The target is the DUF7455 domain-containing protein from Arthrobacter, and the sequence used may be one domain of it. The label DUF marks a domain of unknown function.

Target sequence: MNTATETVTEAVISPRAALLNEHLKTQDAASPLNYTHDRCDRCGTAAAAKSWFTYSVGDIMLCGHHTLFHLDALLEQNPVSYWIEPEVLAPIKSVIVPKQDFTKGGDGLTDAS

The binder is a 65-residue minibinder made of two helices joined by a short glycine-rich loop.

Starting binder sequence: SSRAEIRKRLMKMEAFMAKILKKIKKLAKEVKKKGGGSEEIELLEALKDLYDILRRKYEKLRRQL

Modelled complex:
Amino acid sequence: MNTATETVTEAVISPRAALLNEHLKTQDAASPLNYTHDRCDRCGTAAAAKSWFTYSVGDIMLCGHHTLFHLDALLEQNPVSYWIEPEVLAPIKSVIVPKQDFTKGGDGLTDAS
Amino acid sequence: SSRAEIRKRLMKMEAFMAKILKKIKKLAKEVKKKGGGSEEIELLEALKDLYDILRRKYEKLRRQL
Repeated sequence: MNTATETVTEAVISPRAALLNEHLKTQDAASPLNYTHDRCDRCGTAAAAKSWFTYSVGDIMLCGHHTLFHLDALLEQNPVSYWIEPEVLAPIKSVIVPKQDFTKGGDGLTDAS
Repeated sequence: SSRAEIRKRLMKMEAFMAKILKKIKKLAKEVKKKGGGSEEIELLEALKDLYDILRRKYEKLRRQL
């Protein structure tokens, strides 16, 4: 019965990073966004949306930059559902961006570098 | 979409936006009083932008009445 008494020396992952890691495991790998039509609600027509947040009152779509900038506020408002292009989250410490499935079509030769 | 459905959605948006505005006011007060760090200042700006995005969507929907 000698479980490690404490794991205080393990890497501490922020609650936000833990939430995002779990979300990335469960969100649909296929993007629901139409990159030709879906635009950033902050930039307007200048940038394609890279995230889609659904609330009871409506949807918000944002480019990668504004997704990162607004992320805490967006999550705090308890969206009904959301999808974020995983690479957008790469700058966030301790978020693990899944990358091995971008060649799921079976024809990609992608270096690990 | 009927005018009644549009009015119901507008009312829900008003309530949602009011909650965000309260958070903006509370956080702005805390930042002014305590001297906010970069995280609090960024959150405040993000909430203001979110409010503005929703306000524009609200006004667009209201024009359909």

No binder described here was ever made or tested; the structures and the binding effects alike are computed predictions.

The site on the target combines a helical stretch (F69, H70, A73, L74, E76, Q77), strand residues (Y55, G58, D59, I60, L62) and loop residues (D41, R42, S56, V57). It offers greasy patches flanked by charge: acidic D41 and E76, and basic R42. In the starting model, helix 1 of the binder placed M13 and F16 on the target's V57, with F16 also reaching Y55 and Q77. I20 lay on Q77, K23 paired with E76, and R9 bonded to the backbone of V57. Helix 2 set L43, L47 and L50 against A73, E45 and A46 against F69, and I53 and L54 against I60. Its polar side chains worked the rim: D49 paired with R42, K57 with D41, and R56 bonded to the backbone of D41.

The first round tested A46E, in the middle of helix 2. A46 touched the target's F69 and H70, and its own backbone bonded to H70. So here's the deal with the A46E variant: it was predicted to bind the target much worse. The model gave no trustworthy placement for E46, so its contacts can't be read. A likely reason is that a longer, charged side chain suits a spot filled by a tiny one poorly.

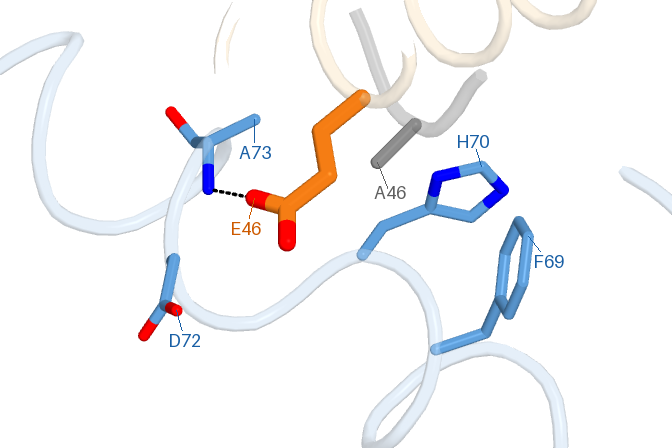
Close-up of A46E, with the old side chain in gray, the new one in orange and target residues F69, H70, D72 and A73 in blue. Throughout, dashed lines are the polar contacts of just the one model drawn; some don't hold up in repeat predictions, and the text doesn't count them.

The second round, again from the starting design, combined F16H on helix 1 with E45K, D49L and K57R on helix 2. F16 covered the target's Y55, V57 and Q77; E45 touched F69; D49 paired with R42 and touched H70; K57 paired with D41, bonded to the backbone of D59 and lay on I60. The combined substitutions were predicted to reduce affinity for the target severely. Again the complex couldn't be modelled with confidence. Losing the aromatic bulk of F16 and the negative charge of D49 may both have hurt, but the four changes can't be separated.

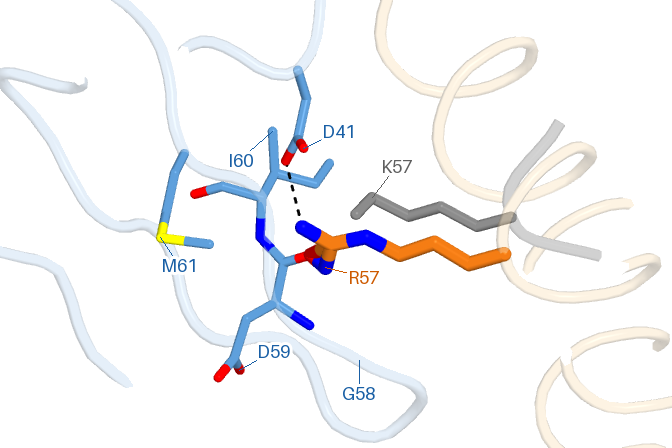
Close-up of K57R, with target residues D41, G58, D59, I60 and M61.

The third round returned to position 46 with A46S, a change of one small residue for another. The alanine still had its contacts with F69 and H70 and its backbone bond to H70. With A46S, the binder likely ranked far above the parent sequence as a binder, so S46 was carried forward. In the model the serine side chain bonded to the target's H70 and stayed packed against it. The probable gain is a polar group at almost no cost in size.

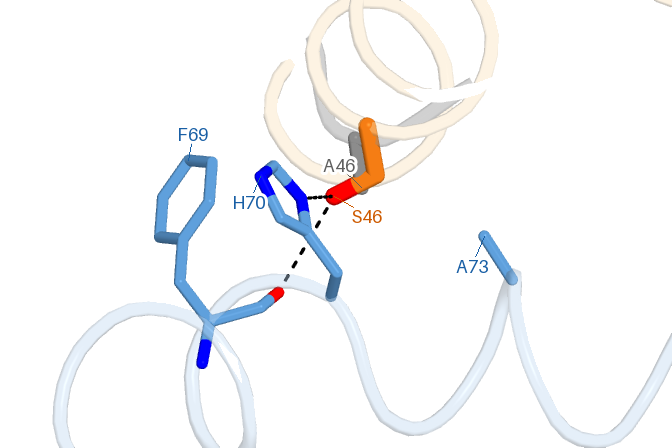
Close-up of A46S, with target residues F69, H70 and A73.

Next came E42H, near the start of helix 2, where E42 rested against the target's F69. Binding with E42H was predicted to improve, and H42 joined S46 in the parent sequence. The histidine kept its place on F69 and added a side-chain bond to that residue's backbone. Elsewhere, R9 and R56 of the binder regained bonds to the backbones of V57 and D41. The ring's ability to pack and hydrogen-bond at once probably suits this spot.

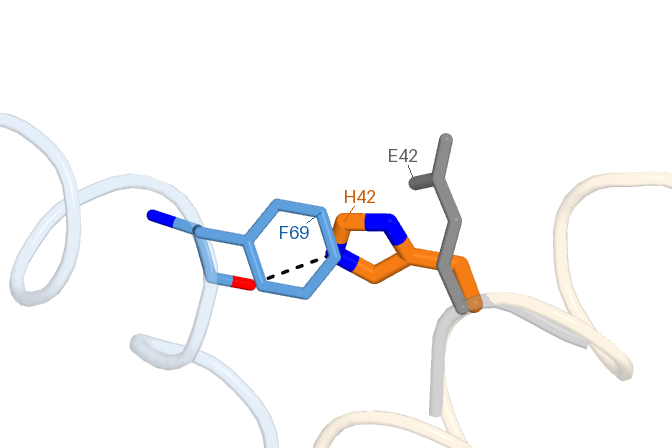
Close-up of E42H, with target residue F69.

The fifth round made four substitutions along helix 2: E45K, D49N, L50V and R56V. E45 touched the target's F69. D49 paired with R42 and also bonded to H70, L50 lay on I60, and R56 bonded to the backbone of D41 while sitting close to the like-charged R42. Next to the parent sequence, the combined variant was predicted to bind the target about equally well, so none of the four was kept. K45 still touched F69, N49 bonded to R42 and packed on H70, V50 moved to L74, and V56 lost steady contact. Binder residue D52 picked up a salt bridge with R42, which may have offset the charge lost at position 49.

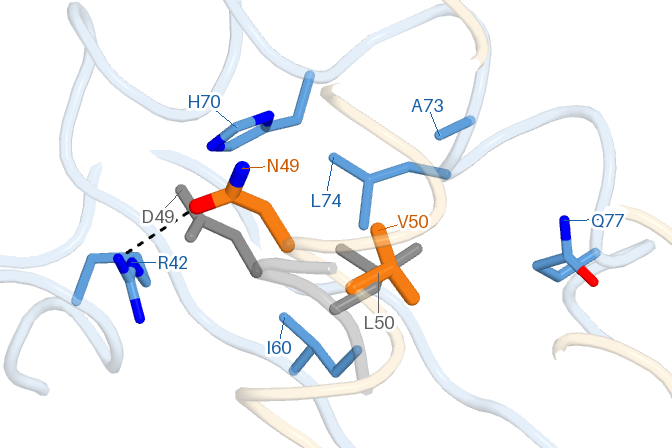
Close-up of L50V and D49N, with target residues R42, I60, H70, A73, L74 and Q77.

The sixth round placed L47Q, L50E, L54R and R56Q together on helix 2. Three of the old residues were greasy: L47 on the target's A73, and L50 and L54 on I60. The fourth, R56, held the backbone of D41. So here's the deal with this four-fold variant: it was predicted to bind the target much worse, and the parent sequence stood. No reliable interface came out of the model. Polar and charged groups in place of three leucines probably cost the helix much of its greasy face, though the round can't say which change mattered most.

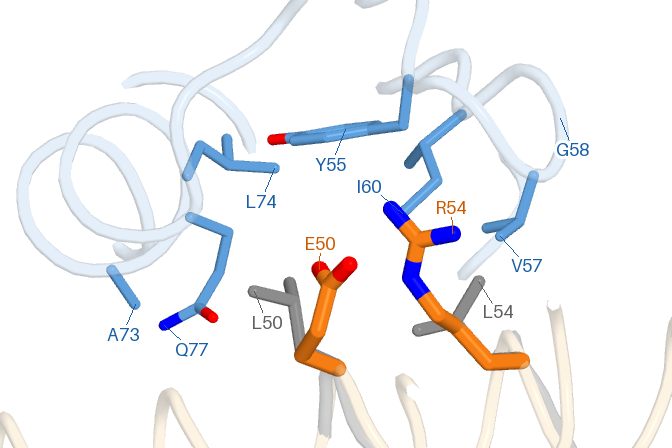
Close-up of L50E and L54R, the variant laid onto the earlier design's pose, with target residues Y55, V57, G58, I60, A73, L74 and Q77.

L50I followed, a swap between two greasy side chains of the same size. In the parent sequence, L50 lay on the target's I60. The L50I substitution was predicted to enhance affinity for the target, and I50 was carried forward. The isoleucine faced A73 and L74 instead of I60. Its branched shape may fit that helical patch better, but the contacts alone don't show why this exchange should pay.

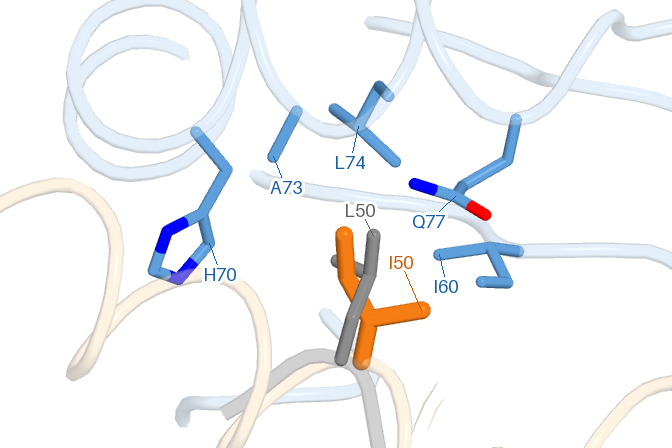
Close-up of L50I, with target residues I60, H70, A73, L74 and Q77.

The eighth round introduced larger aromatics: F16W on helix 1, with H42W, L43W and K57Y on helix 2. F16 packed on the target's Y55 and V57, H42 packed on F69 and bonded to its backbone, and L43 lay on A73. K57 paired with D41 and bonded to the backbone of D59. With these four changes, the binder likely ranked far below the parent sequence as a binder, and they were dropped. W16 kept Y55 and V57 and bonded to Q77, W42 kept its F69 contacts and reached D72, and W43 spread over D72, A73 and E76. Binder K12 also came to rest on V57, but Y57 held nothing steadily and K23 lost its bond to Q77. The tally of contacts doesn't account for so large a predicted loss; crowding by the added bulk is one possibility.

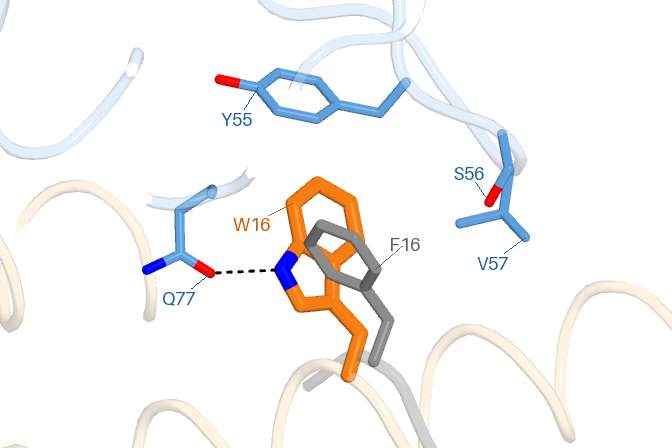
Close-up of F16W, with target residues Y55, S56, V57 and Q77.

E45Q was then tried alone. E45, on helix 2, packed against the target's F69. Binding with E45Q was predicted to hold, and the glutamate stayed in the parent sequence. Q45 made the same contact with F69. The charge at position 45 therefore seems to matter little, which fits the E45K result within the neutral fifth round.

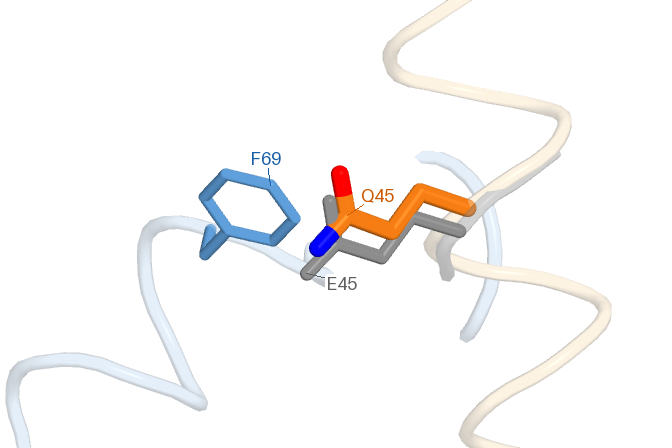
Close-up of E45Q, with target residue F69.

I53W came next, on the part of helix 2 that faces the target's strands and loop. I53 packed on D41 and I60. Next to the parent sequence, the I53W variant was predicted to bind the target much worse, and I53 was retained. The tryptophan touched more of the target, namely D41, R42, I60, L62 and H70. Its neighbors paid, though: D49 lost its packing on R42 and its bond to H70, and R56 lost its bond to the backbone of D41. The large ring probably displaced them.

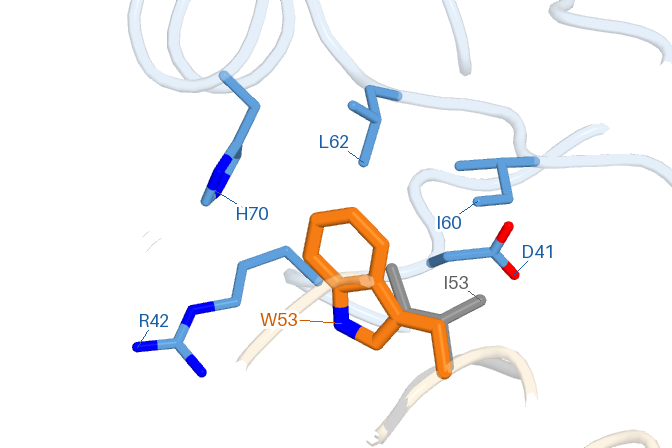
Close-up of I53W, with target residues D41, R42, I60, L62 and H70.

S2L changed the beginning of helix 1, where S2 had no steady contact with the target. So here's the deal with the S2L variant: it was predicted to bind the target about the same, and it was not adopted. L2 made no steady contact either. A position this remote from the interface probably has little direct say in binding.

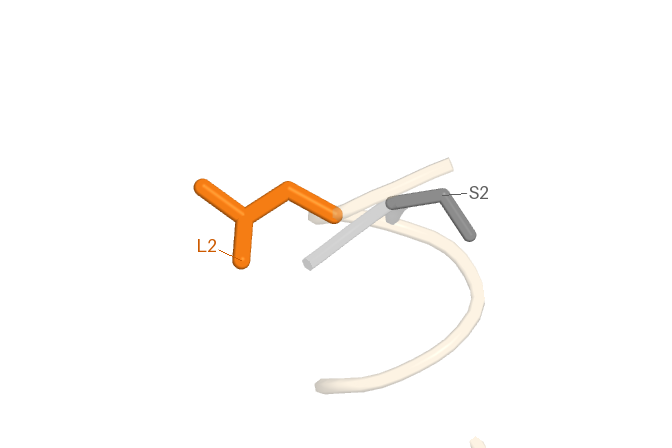
Close-up of S2L, where no target residue is close enough to be drawn.

S46W revisited the middle of helix 2. S46 bonded through its side chain to the target's H70 and to the backbone of F69, and packed on H70. The S46W substitution was predicted to reduce affinity for the target sharply, so S46 remained. The tryptophan could not be placed with confidence. Its size is the likely problem, as both large replacements tried here fared badly in prediction while the small serine did well.

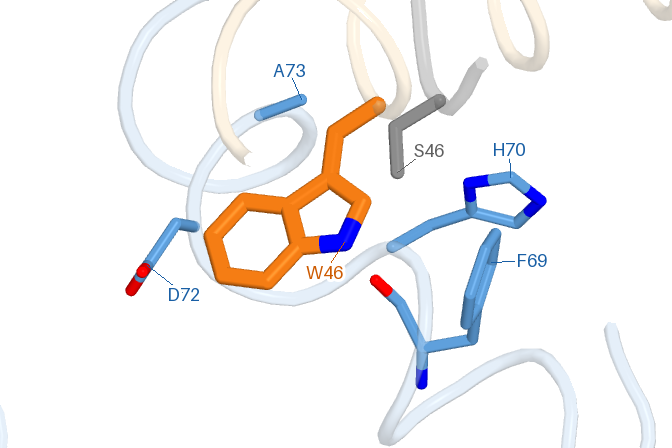
Close-up of S46W, with target residues F69, H70, D72 and A73.

The thirteenth round combined E5R and A18G on helix 1, G37S in the loop and H42Q on helix 2. Only H42 touched the target, packing on F69 and bonding to its backbone. With these changes, the binder likely ranked alongside the parent sequence as a binder, and none was carried forward. Q42 reproduced both contacts with F69, while R5, G18 and S37 made none. Glutamine can probably do much of histidine's work here, though the combination prevents a clean comparison.

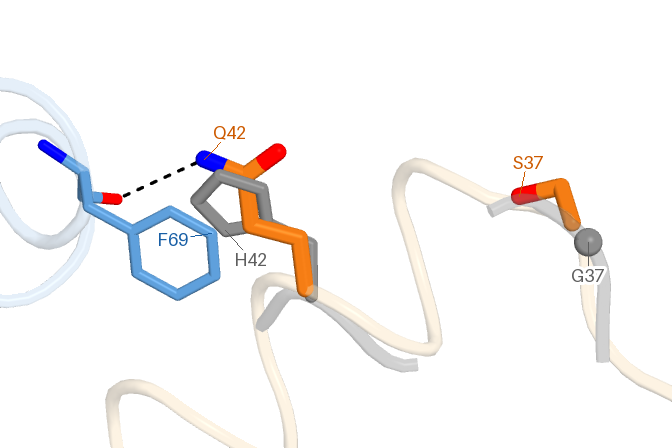
Close-up of H42Q and G37S, with target residue F69.

K57Q tested the far part of helix 2 by itself. K57 paired with the target's D41 and bonded to the backbone of D59. Binding with K57Q was predicted to hold, and the lysine stayed. Q57 gave up the charge pair but kept the bond to D59. By inference, the salt bridge with D41 adds little as long as that bond remains.

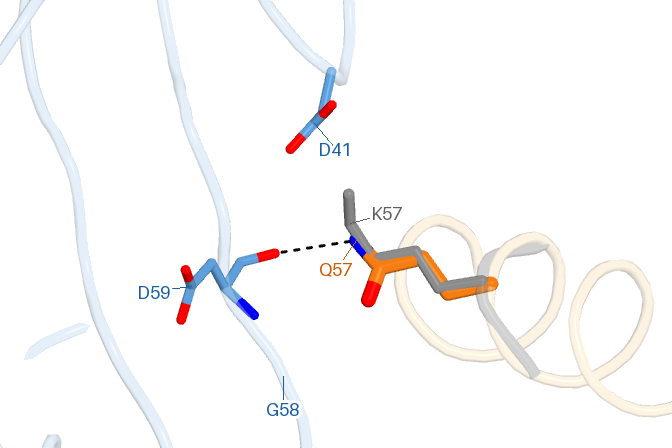
Close-up of K57Q, with target residues D41, G58 and D59.

L47Y examined a helix 2 leucine that by now made only marginal contact with the target's A73 and Q77. Next to the parent sequence, the L47Y variant was predicted to bind the target equally well, and L47 was kept. Y47 packed on A73 and Q77 and bonded to E76 and Q77. On helix 1, K19 gained a bond to Q77 as K23 lost its own. The tyrosine's new bonds may have been offset by that rearrangement.

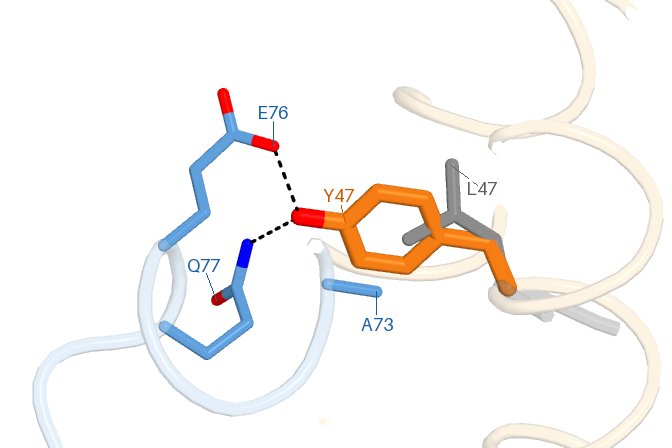
Close-up of L47Y, with target residues A73, E76 and Q77.

F16L isolated the helix 1 aromatic, which packed on the target's Y55 and V57. So here's the deal with the F16L variant: it was predicted to bind the target much worse, and F16 stayed. L16 lost Y55 and only grazed V57 and Q77. The smaller side chain probably can't fill the space that the phenyl ring covers.

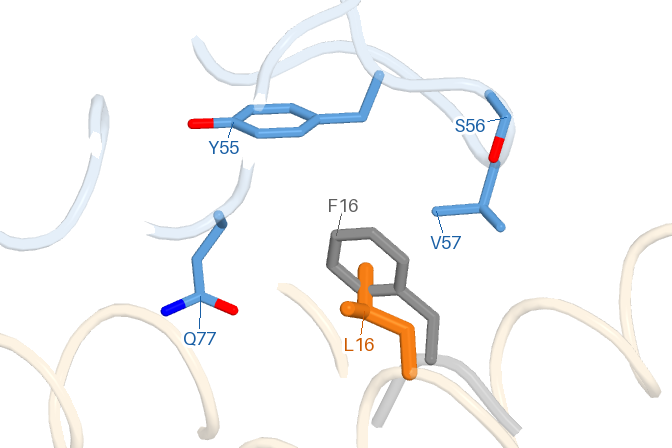
Close-up of F16L, with target residues Y55, S56, V57 and Q77.

The seventeenth round joined K12R and K34D on helix 1 with G37S in the loop and L43H on helix 2. K12 grazed the target's V57, L43 packed on A73, and the other two touched nothing. The combined substitutions were predicted to enhance affinity for the target, and all four entered the parent sequence. H43 kept A73 and bonded to E76, while R12 still grazed V57 and D34 and S37 made no contact. The new bond to E76 is a plausible contributor, but the gain belongs to the set.

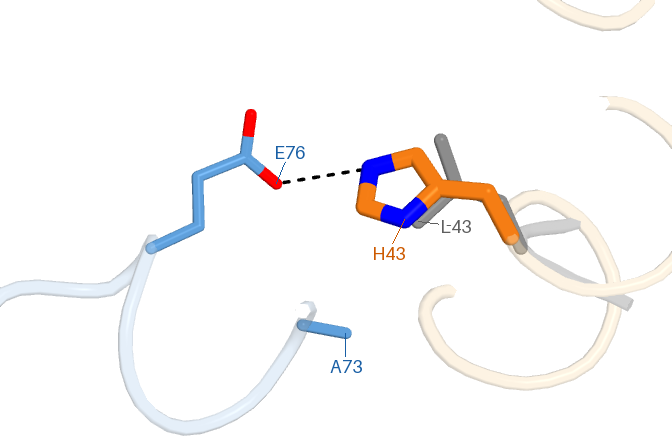
Close-up of L43H, with target residues A73 and E76.

L47A then trimmed the same leucine, which made slight contact with the target's A73, E76 and Q77. With L47A, the binder likely ranked below the parent sequence as a binder, and L47 was kept. A47 reached nothing. K23 exchanged its bond to Q77 for a salt bridge with E76, while H43 lost both A73 and E76. Some bulk at position 47 is probably needed, directly or to keep its neighbors in place.

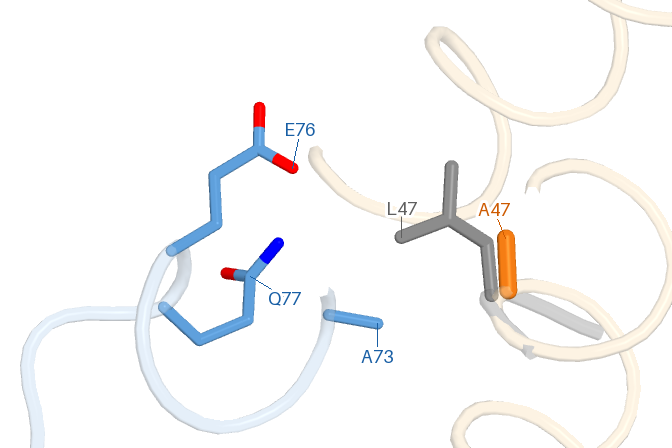
Close-up of L47A, with target residues A73, E76 and Q77.

The best design overall was therefore the one from the seventeenth round. It carries K12R, K34D, G37S, E42H, L43H, A46S and L50I, and was predicted to bind far better than the start.

Final binder sequence: SSRAEIRKRLMRMEAFMAKILKKIKKLAKEVKKDGGSSEEIHHLESLKDIYDILRRKYEKLRRQL

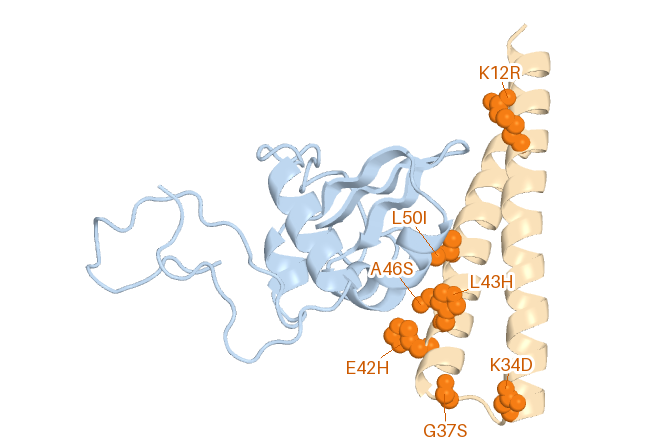
The whole final complex, with the target in pale blue, the binder in pale orange and the side chains that differ from the start as orange spheres.

For this target, the predictions favor a binder whose helix 1 puts a phenylalanine at position 16 against Y55 and V57; leucine there was much worse, and histidine and tryptophan appeared only in combinations that failed in prediction. Helix 2 carries most of the rest. Position 46 wants a small side chain, best a serine that can bond to H70, and neither glutamate nor tryptophan. Position 42 favors a side chain that both packs on F69 and bonds to its backbone: histidine did so, and glutamine kept those contacts within a neutral set. Position 50 favors isoleucine against A73 and L74, and position 53 a medium-sized greasy residue rather than tryptophan. Position 47 needs more than alanine, with leucine and tyrosine about equal.

Other preferences are less certain. Histidine at 43, near A73 and E76, arrived with three other changes. An acid at 49 meets R42 well, but asparagine was tolerated in a mixed round. Leucine at 54, on I60, was replaced only within a failing set. Positions 45 and 57 are forgiving: glutamine served at either, provided that at 57 it kept the bond to the backbone of D59. Above all, the predictions advise against putting charge into the greasy middle of helix 2, and against judging a large aromatic by the number of target residues it touches.